A binder for this site on glutamyl-tRNA amidotransferase from a Chloroflexota bacterium faces a mixed, largely helical surface. Exposed phenylalanines and leucines lie among acidic and basic side chains, so covering the nonpolar groups also means accommodating the charges beside them. All structures and changes in binding described here come from computation, not measurement.

Target sequence: MAALHDQLTQDLAAAMRGGDHRSRDVIRFLRAAIKNAEIEKQRPLSDDDIRAIIRTQIKQRRDAIELFRKGGREDLAREEEAQIDVLQRYLPAQYNDSELAEIVVKVADALGASSPKDLGKVIGAVRAQVGERAEGRRISEAVRAELERRALTDTNV

Starting binder, a 66-residue minibinder: EEDESEEERDLKKLEKLLQEAKNNPSKREEAFKFIYKLAKKKGGEKFELKLAEAFHEIRKLMAKPQ

Structure prediction before any mutation:
């Protein structure tokens, strides 16, 4: 059984004892989604599998927030935000854009990367260093931007 | 009335399934699966808003004990 599954079980019990209805509801729904996925896959879910479900639920809620606000439903949007906060506790803290850019520069320097030809090598190394603290799309975009910048300044004319 | 769009038919079915799920816990799984099926489709702003509301509602319903 995944360590994250054990953590969710403990946190559900704590939320019930403390009267934290929001955390209780979020955790119960997440556990139901995990159980359904285990049945469909016919295997237990790993922590990585569970985090993928959590990221999907966060994305769905972010999409809903945009729609609720456009529709004048701030009450629903605020509740979705609060539920995202609960889910994010189970994911690593994310690097902001500035932190990610600094990591990209340092990795590219260490690899001697100077152009978009090095894109895959730099992406791989950045991903290894940051792990789940930055999404792959963010990593690819940051690396591409830096290598394109380097290619332009490389000609120094 | 012109032919109902696929979106309009899907939204009517969604509303029906959610109403059934409120009154019958055994129907919650069916509503949940249908909502996820709809989530794979693209639609207009009204469709997306109704789907977001449906996800909000089904999360509450499925959090309840049966």
């Amino acid at each position: 059984m995944a360590a994250l599954h054990d953590q969710l079980t403990q946190d559900l019990a704590a939320a019930m004892r403390g009267g934290d209805h929001r955390s209780r509801d979020v955790i119960r729904f997440l556990r139901a989604a995990i159980k359904n996925a285990e049945i469909e896959k016919q295997r237990p879910l790993s922590d990585d599998d569970i985090r993928a479900i959590i990221r999907t639920q966060i994305k769905q809620r972010r999409d809903a927030i945009e729609l609720f606000r456009k529709g004048g439903r701030e009450d629903l949007a605020r509740e979705e935000e609060a539920q995202i906060d609960v889910l994010q506790r189970y994911l690593p803290a994310q690097y902001n854009d500035s932190e990610l850019a600094e990591i990209v520069v340092k990795v590219a320097d260490a690899l001697g990367a100077s152009s978009p030809k090095d894109l895959g090598k730099v992406i791989g190394a950045v991903r290894a260093q940051v792990g789940e603290r930055a999404e792959g799309r963010r990593i690819s975009e940051a690396v591409r931007a830096e290598l394109e910048r380097r290619a332009l300044t490389d000609t120094n004319v | 009335e012109e032919d109902e769009s696929e979106e309009e038919r899907d939204l009517k079915k969604l509303e029906k399934l959610l109403q059934e799920a409120k009154n019958n816990p055994s129907k919650r799984e069916e509503a949940f699966k249908f909502i996820y099926k709809l989530a794979k489709k693209k639609g207009g702003e009204k469709f997306e808003l109704k789907l977001a509301e449906a996800f909000h509602e089904i999360r509450k319903l499925m959090a309840k004990p049966q």

The starting design, which serves as the first lead, meets the target mainly through its helix 3, with one further contact from helix 2. Edits always refer to the binder, and target residues are identified as such.

## Mutant 1

With E45Y, L49I and A63D, the predicted association seems to deteriorate. In the current lead, all three positions lie on helix 3: E45 grazes target L67 and K70, L49 rests on target L67 and F68, and A63 sits against target D25. The mutant cannot be placed reliably, so repulsion between the new aspartate and target D25 is only a possibility.

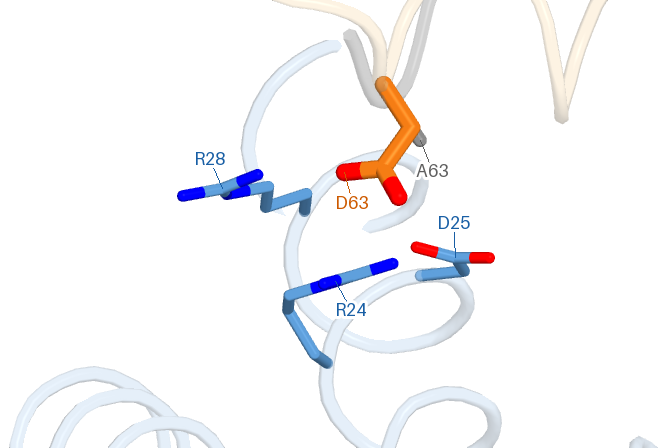
A63D, overlaid on the earlier design's pose near target R24, D25 and R28, with the old side chain gray, the new one orange and target residues blue. Only one of the repeated predictions is pictured each time, with dashes for its possible hydrogen bonds; only those that persist from model to model count as bonds in the text.

## Mutant 2

Predicted affinity after A39K, L51V and M62I stands far above that of the current lead. K39 on helix 2 now brushes target Q60. On helix 3, position 51 has no stable contact in either form, I62 lacks methionine's contact with target F29, and A52 leaves target A64. These contacts do not explain the gain. All three edits are carried forward.

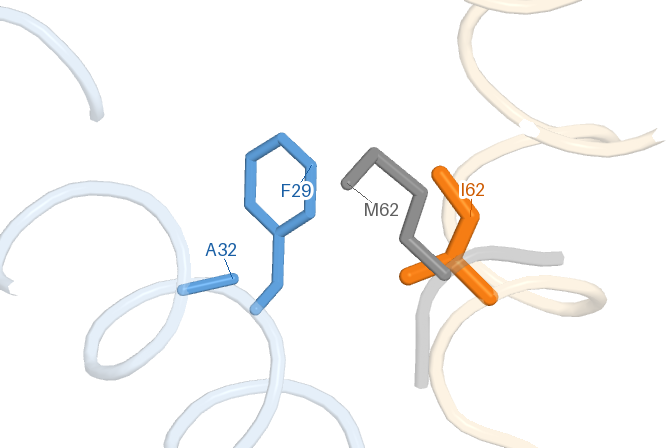
M62I beside target F29 and A32.

## Mutant 3

Modelled binding under F32M, R59W and A63R is severely impaired. In the lead, F32 on helix 2 and R59 on helix 3 both touch target F29. R59 also forms a salt bridge with target E80 and a hydrogen bond to target Q83, despite lying near the like charge of target R61. Tryptophan cannot supply that salt bridge, although no dependable pose emerges to show what happens.

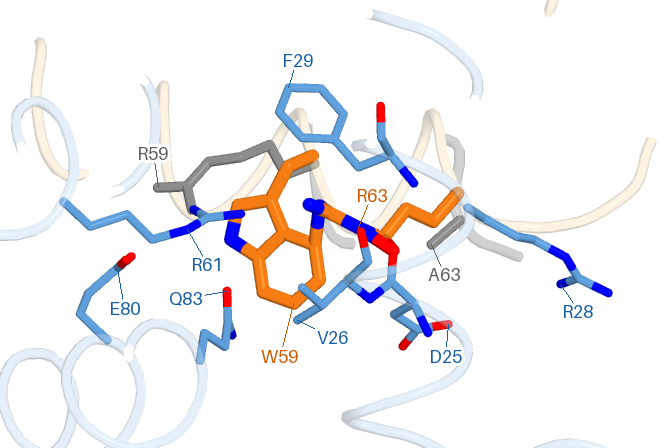
R59W and A63R near target D25, R28, F29, R61, E80 and Q83.

## Mutant 4

Taken together, F32L, Y36K and E48K appear to favor binding in the prediction. L32 keeps the contact with target F29, and K48 on helix 3 still lies against target L67, presumably through its aliphatic stem. K36 gives up tyrosine's faint contact with target Q60, while binder E29 gains a hydrogen bond to target N36. No single edit can be credited, and all three join the lead.

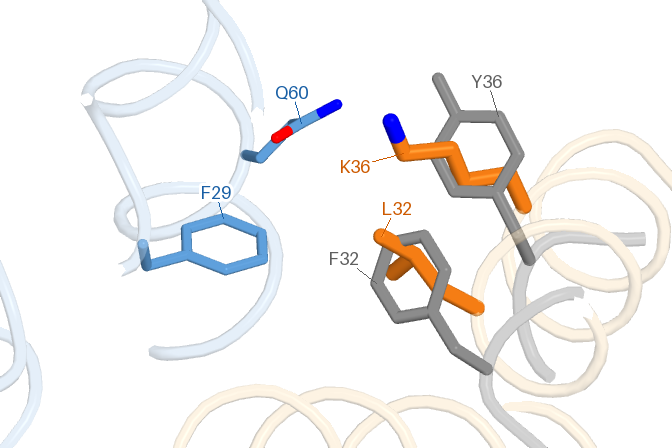
F32L and Y36K with target F29 and Q60.

## Mutant 5

With E29R, A52G and I62K, the modelled association seems to weaken. R29 loses the hydrogen bond to target N36. G52, lacking alanine's methyl group, only skims target L67 and F68 and may also loosen helix 3. I62, which does touch target F29 in the current lead, becomes a lysine that merely grazes target R28. The lead is unchanged.

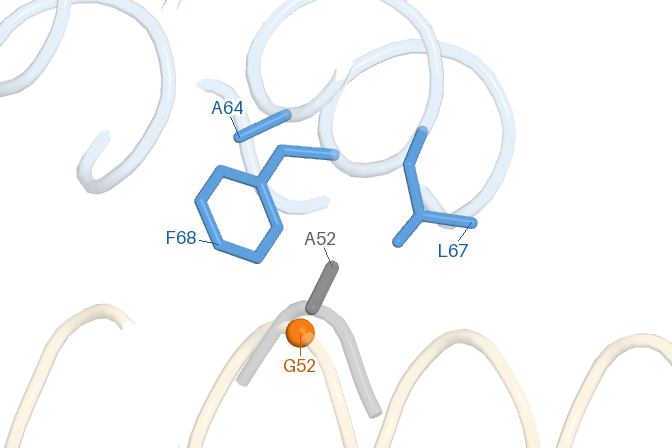
A52G facing target A64, L67 and F68.

## Mutant 6

Computed affinity after L49Q, A52F and R59W falls far below that of the current lead. The edits put a polar amide where leucine covered target F68, a large ring where alanine met target L67 and F68, and an uncharged ring in place of the partner of target E80. Any could contribute, and the mutant's placement is too uncertain to distinguish them.

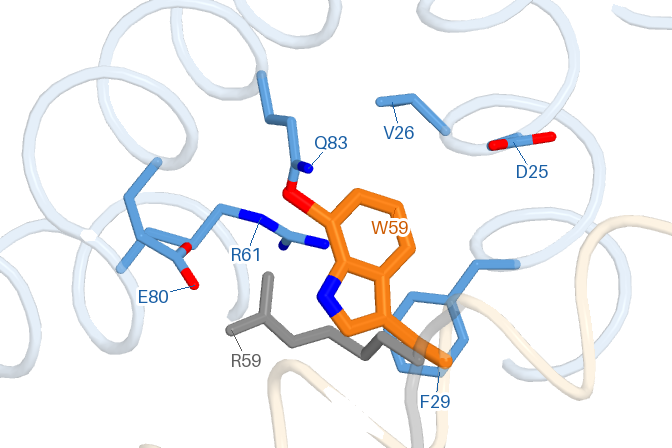
R59W among target D25, V26, F29, R61, E80 and Q83.

## Mutant 7

Predicted binding under L32I, K39R and L49M is strongly impaired. I32 retains only a slight contact with target F29, and A52 leaves target L67. Yet R39 lies more fully against target Q60, and M49 extends from target F68 to L67 and R73. Branching near the backbone may keep isoleucine from reaching as leucine does, but the contacts hardly explain so large a loss.

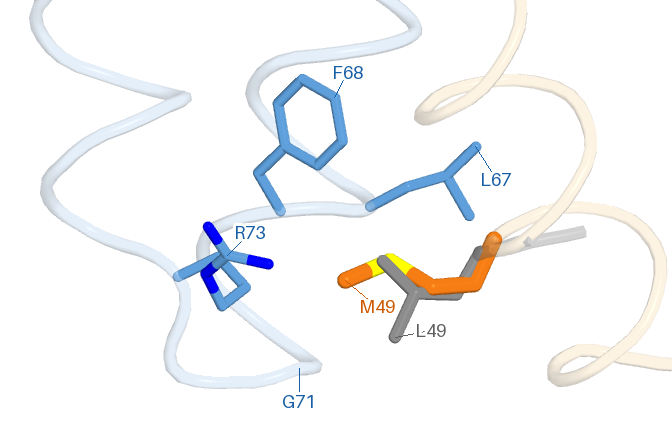
L49M with target L67, F68, G71 and R73.

## Mutant 8

As a set, K48R, A52S and R59M are predicted to disfavor binding strongly. M59 remains against target F29 and R61 but loses the polar links to E80 and Q83, which suggests that nonpolar contact is insufficient here. R48 brings its positive charge near target K70, and the more polar S52 keeps target F68 but loses L67.

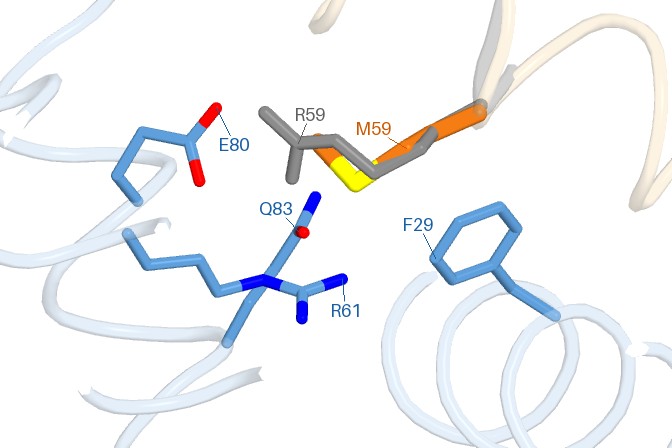
R59M with target F29, R61, E80 and Q83.

## Mutant 9

With K48I, A52V and H56N, the computed association seems to deteriorate sharply. H56 on helix 3 lies against target L76 and E79 and hydrogen-bonds to E80, whereas the shorter asparagine makes only glancing contacts. I48 keeps target L67 and V52 adds target A64, but L32 leaves target F29. The added nonpolar bulk apparently fails to offset these losses.

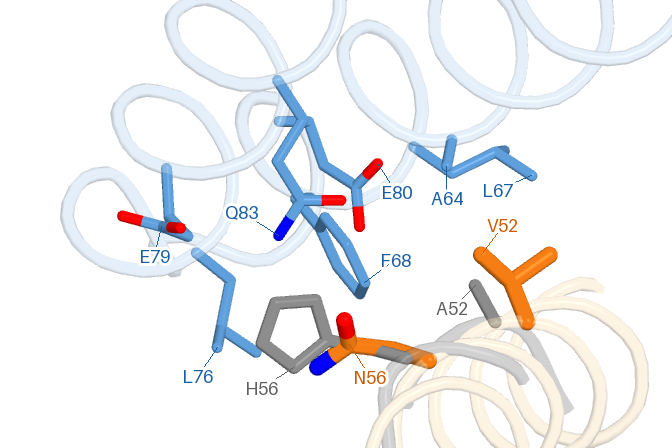
H56N and A52V with target A64, L67, F68, L76, E79 and E80.

## Mutant 10

Modelled affinity after A31L, F55M and R59P stands well below that of the current lead. Position 31 on helix 2 stays off the interface, and M55 on helix 3 loses the ring's contact with target Q60. P59 touches target D25 and F29 but abandons E80 and Q83, and proline probably strains the helix. Binder E29 and L32 also lose their partners.

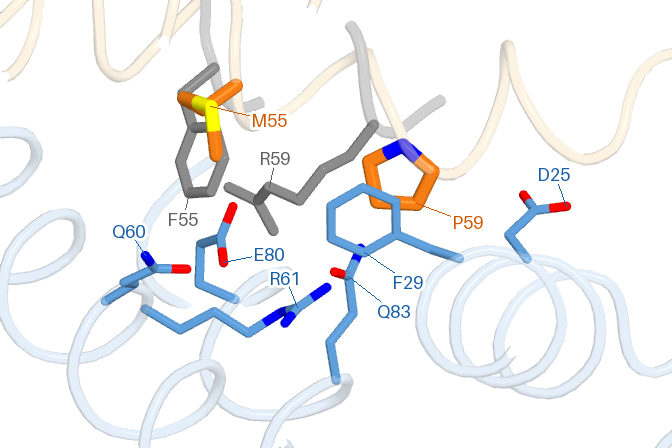
R59P and F55M with target D25, F29, Q60, R61, E80 and Q83.

## Mutant 11

Binding under A52F, H56S and A63R is predicted to be greatly impaired. F52 adds target A64 and R63 forms a salt bridge with target D25, but the small S56 loses the hydrogen bond to target E80 and the contacts with L76 and E79. F55 moves from target Q60 to F29, and E29 releases target N36. Losing histidine or crowding position 52 may outweigh the new ion pair.

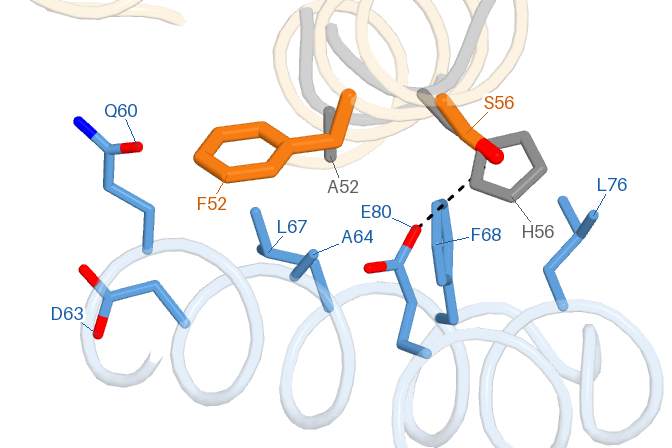
A52F and H56S with target A64, L67, F68, L76 and E80.

## Mutant 12

Together, E29S, K48Y and R59V appear strongly unfavorable to predicted binding. Y48 maintains contact with target L67, but S29 no longer reaches target N36, and V59 keeps only target F29 of arginine's four partners. Shortening these side chains removes polar links from both helices, a plausible source of the loss.

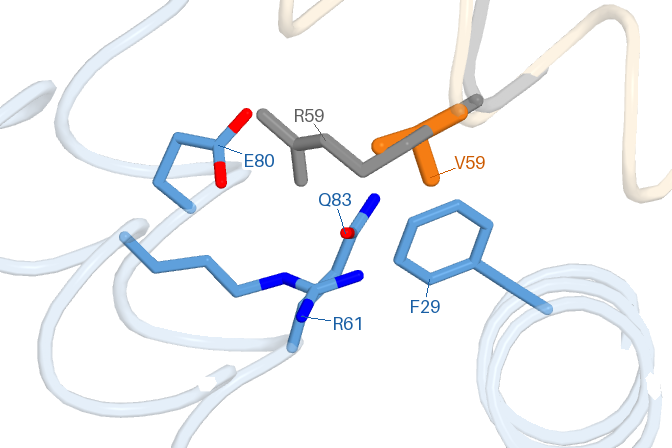
R59V with target F29, R61, E80 and Q83.

## Mutant 13

With E29I, R59M and K64D, the predicted association seems to decline. I29 cannot hydrogen-bond to target N36, M59 again lacks the links to target E80 and Q83, and L32 leaves target F29. In the loop after helix 3, D64 loses lysine's marginal contact with target R28. The decline is smaller than in mutant 8, suggesting that the edits accompanying R59M also matter.

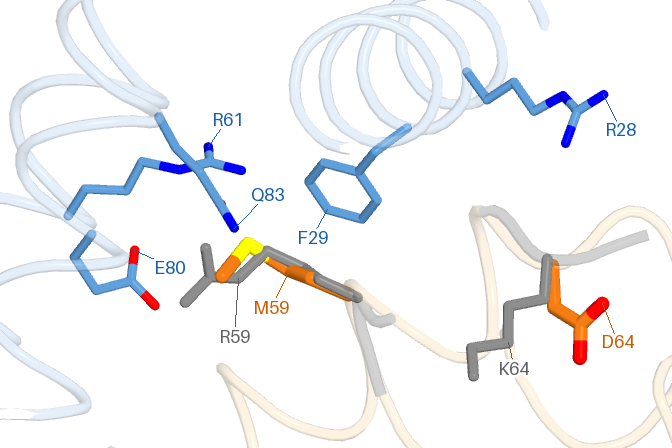
R59M and K64D with target R28, F29, R61, E80 and Q83.

## Mutant 14

Predicted affinity after K48Y, E53R and F55Y lies far below that of the current lead. R53 on helix 3 replaces a salt bridge to target R73 with a likely repulsion. The pose shifts: Y48 moves from target L67 to K70, Y55 hydrogen-bonds to the backbone of target Q60, and K39 pairs with target D63. Contacts with target F29, N36 and L76 are lost, and the new ones apparently do not compensate.

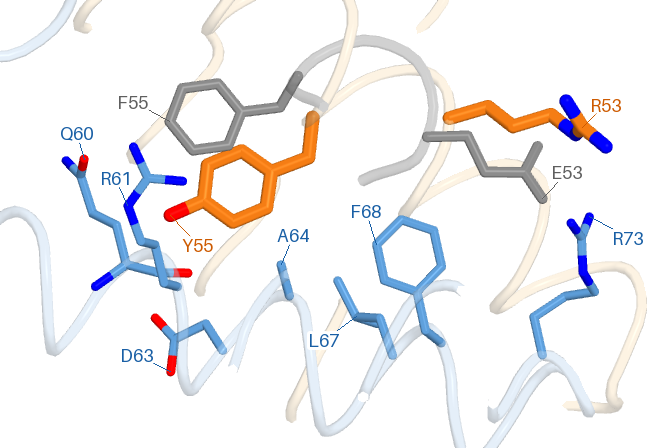
F55Y and E53R with target Q60, D63, A64, F68 and R73.

## Mutant 15

Computed binding under F55L, A63E and P65E is heavily impaired. L55 loses target Q60, and E65 in the terminal loop loses proline's contact with target R28. E63 keeps alanine's backbone hydrogen bond to R28 but places a carboxylate beside target D25. Charge repulsion and reduced packing could both contribute.

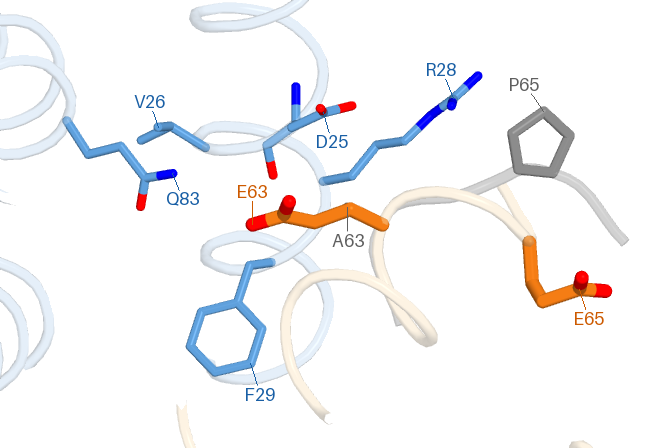
A63E and P65E with target D25, R28 and F29.

## Mutant 16

In combination, K39R, L49F and A52D are expected to disfavor binding strongly. Contacts increase: R39 hydrogen-bonds to the backbone of target Q60, and F49 spreads across target L67, F68, G71 and R73. However, D52 sets a charge against nonpolar target A64, L67 and F68, where shedding water is probably costly.

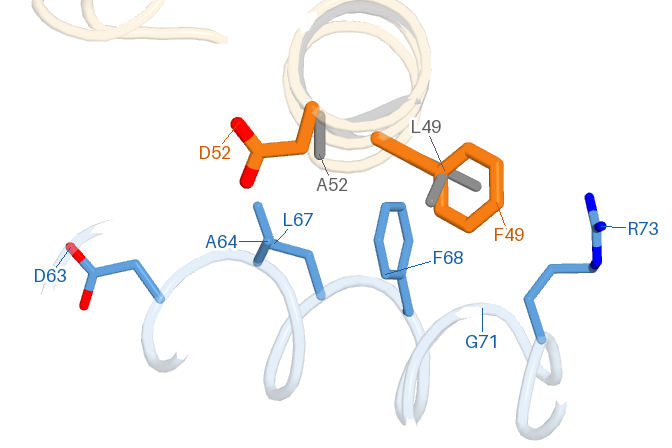
L49F and A52D with target A64, L67, F68, G71 and R73.

## Mutant 17

With E53S, R59E and P65A, the modelled association seems to worsen. S53 gives up the salt bridge to target R73, and A65 loses target R28, which binder Q66 now touches. E59 pairs with target R61 but faces the like charge of E80 and loses Q83. Serving R61 instead of E80 may be a poor trade, though the other edits could account for the loss.

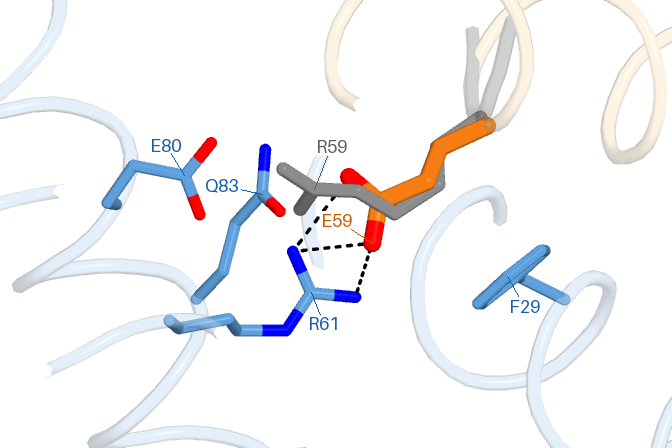
R59E with target F29, R61, E80 and Q83.

## What the predictions favor

The best design overall is mutant 4, which carries F32L, Y36K, A39K, E48K, L51V and M62I. Its interface is modelled with confidence, and its predicted binding is far better than that of the start.

Final sequence: EEDESEEERDLKKLEKLLQEAKNNPSKREEALKFIKKLKKKKGGEKFKLKVAEAFHEIRKLIAKPQ

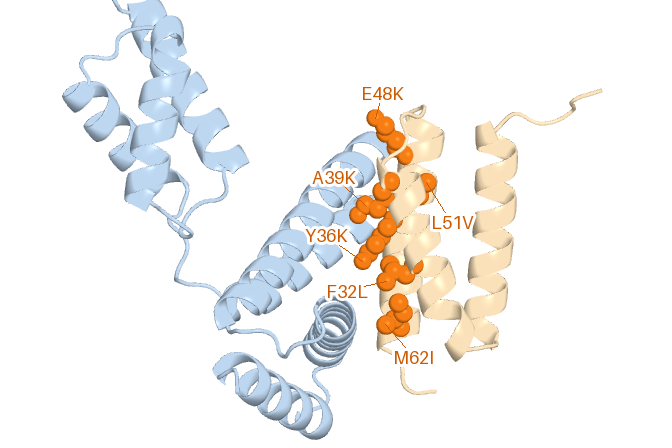
The final complex, with the target pale blue, the binder pale orange and side chains that differ from the start as orange spheres.

Because every mutant combines three edits, preferences at individual positions remain inferences. The predictions favor a helix 3 that offers target E80 two partners: arginine at 59, which also reaches target Q83, and histidine at 56, which also covers target L76. Every mutant replacing either is predicted to bind less well.

The nonpolar patch at target L67 and F68 suits alanine at binder position 52, leucine at 49 and the stem of lysine at 48. Binder L32 and I62 cover target F29, and F55 rests on target Q60. Around the edges, binder glutamates 45 and 53 pair with target K70 and R73, E29 hydrogen-bonds to target N36, and A63 and P65 meet target R28.

The predictions argue against glycine, polar groups or extra bulk at position 52, proline within helix 3, acids beside target D25 and positive charge facing target R73. Additional contacts alone are a poor guide, since several mutants gain them while losing predicted affinity.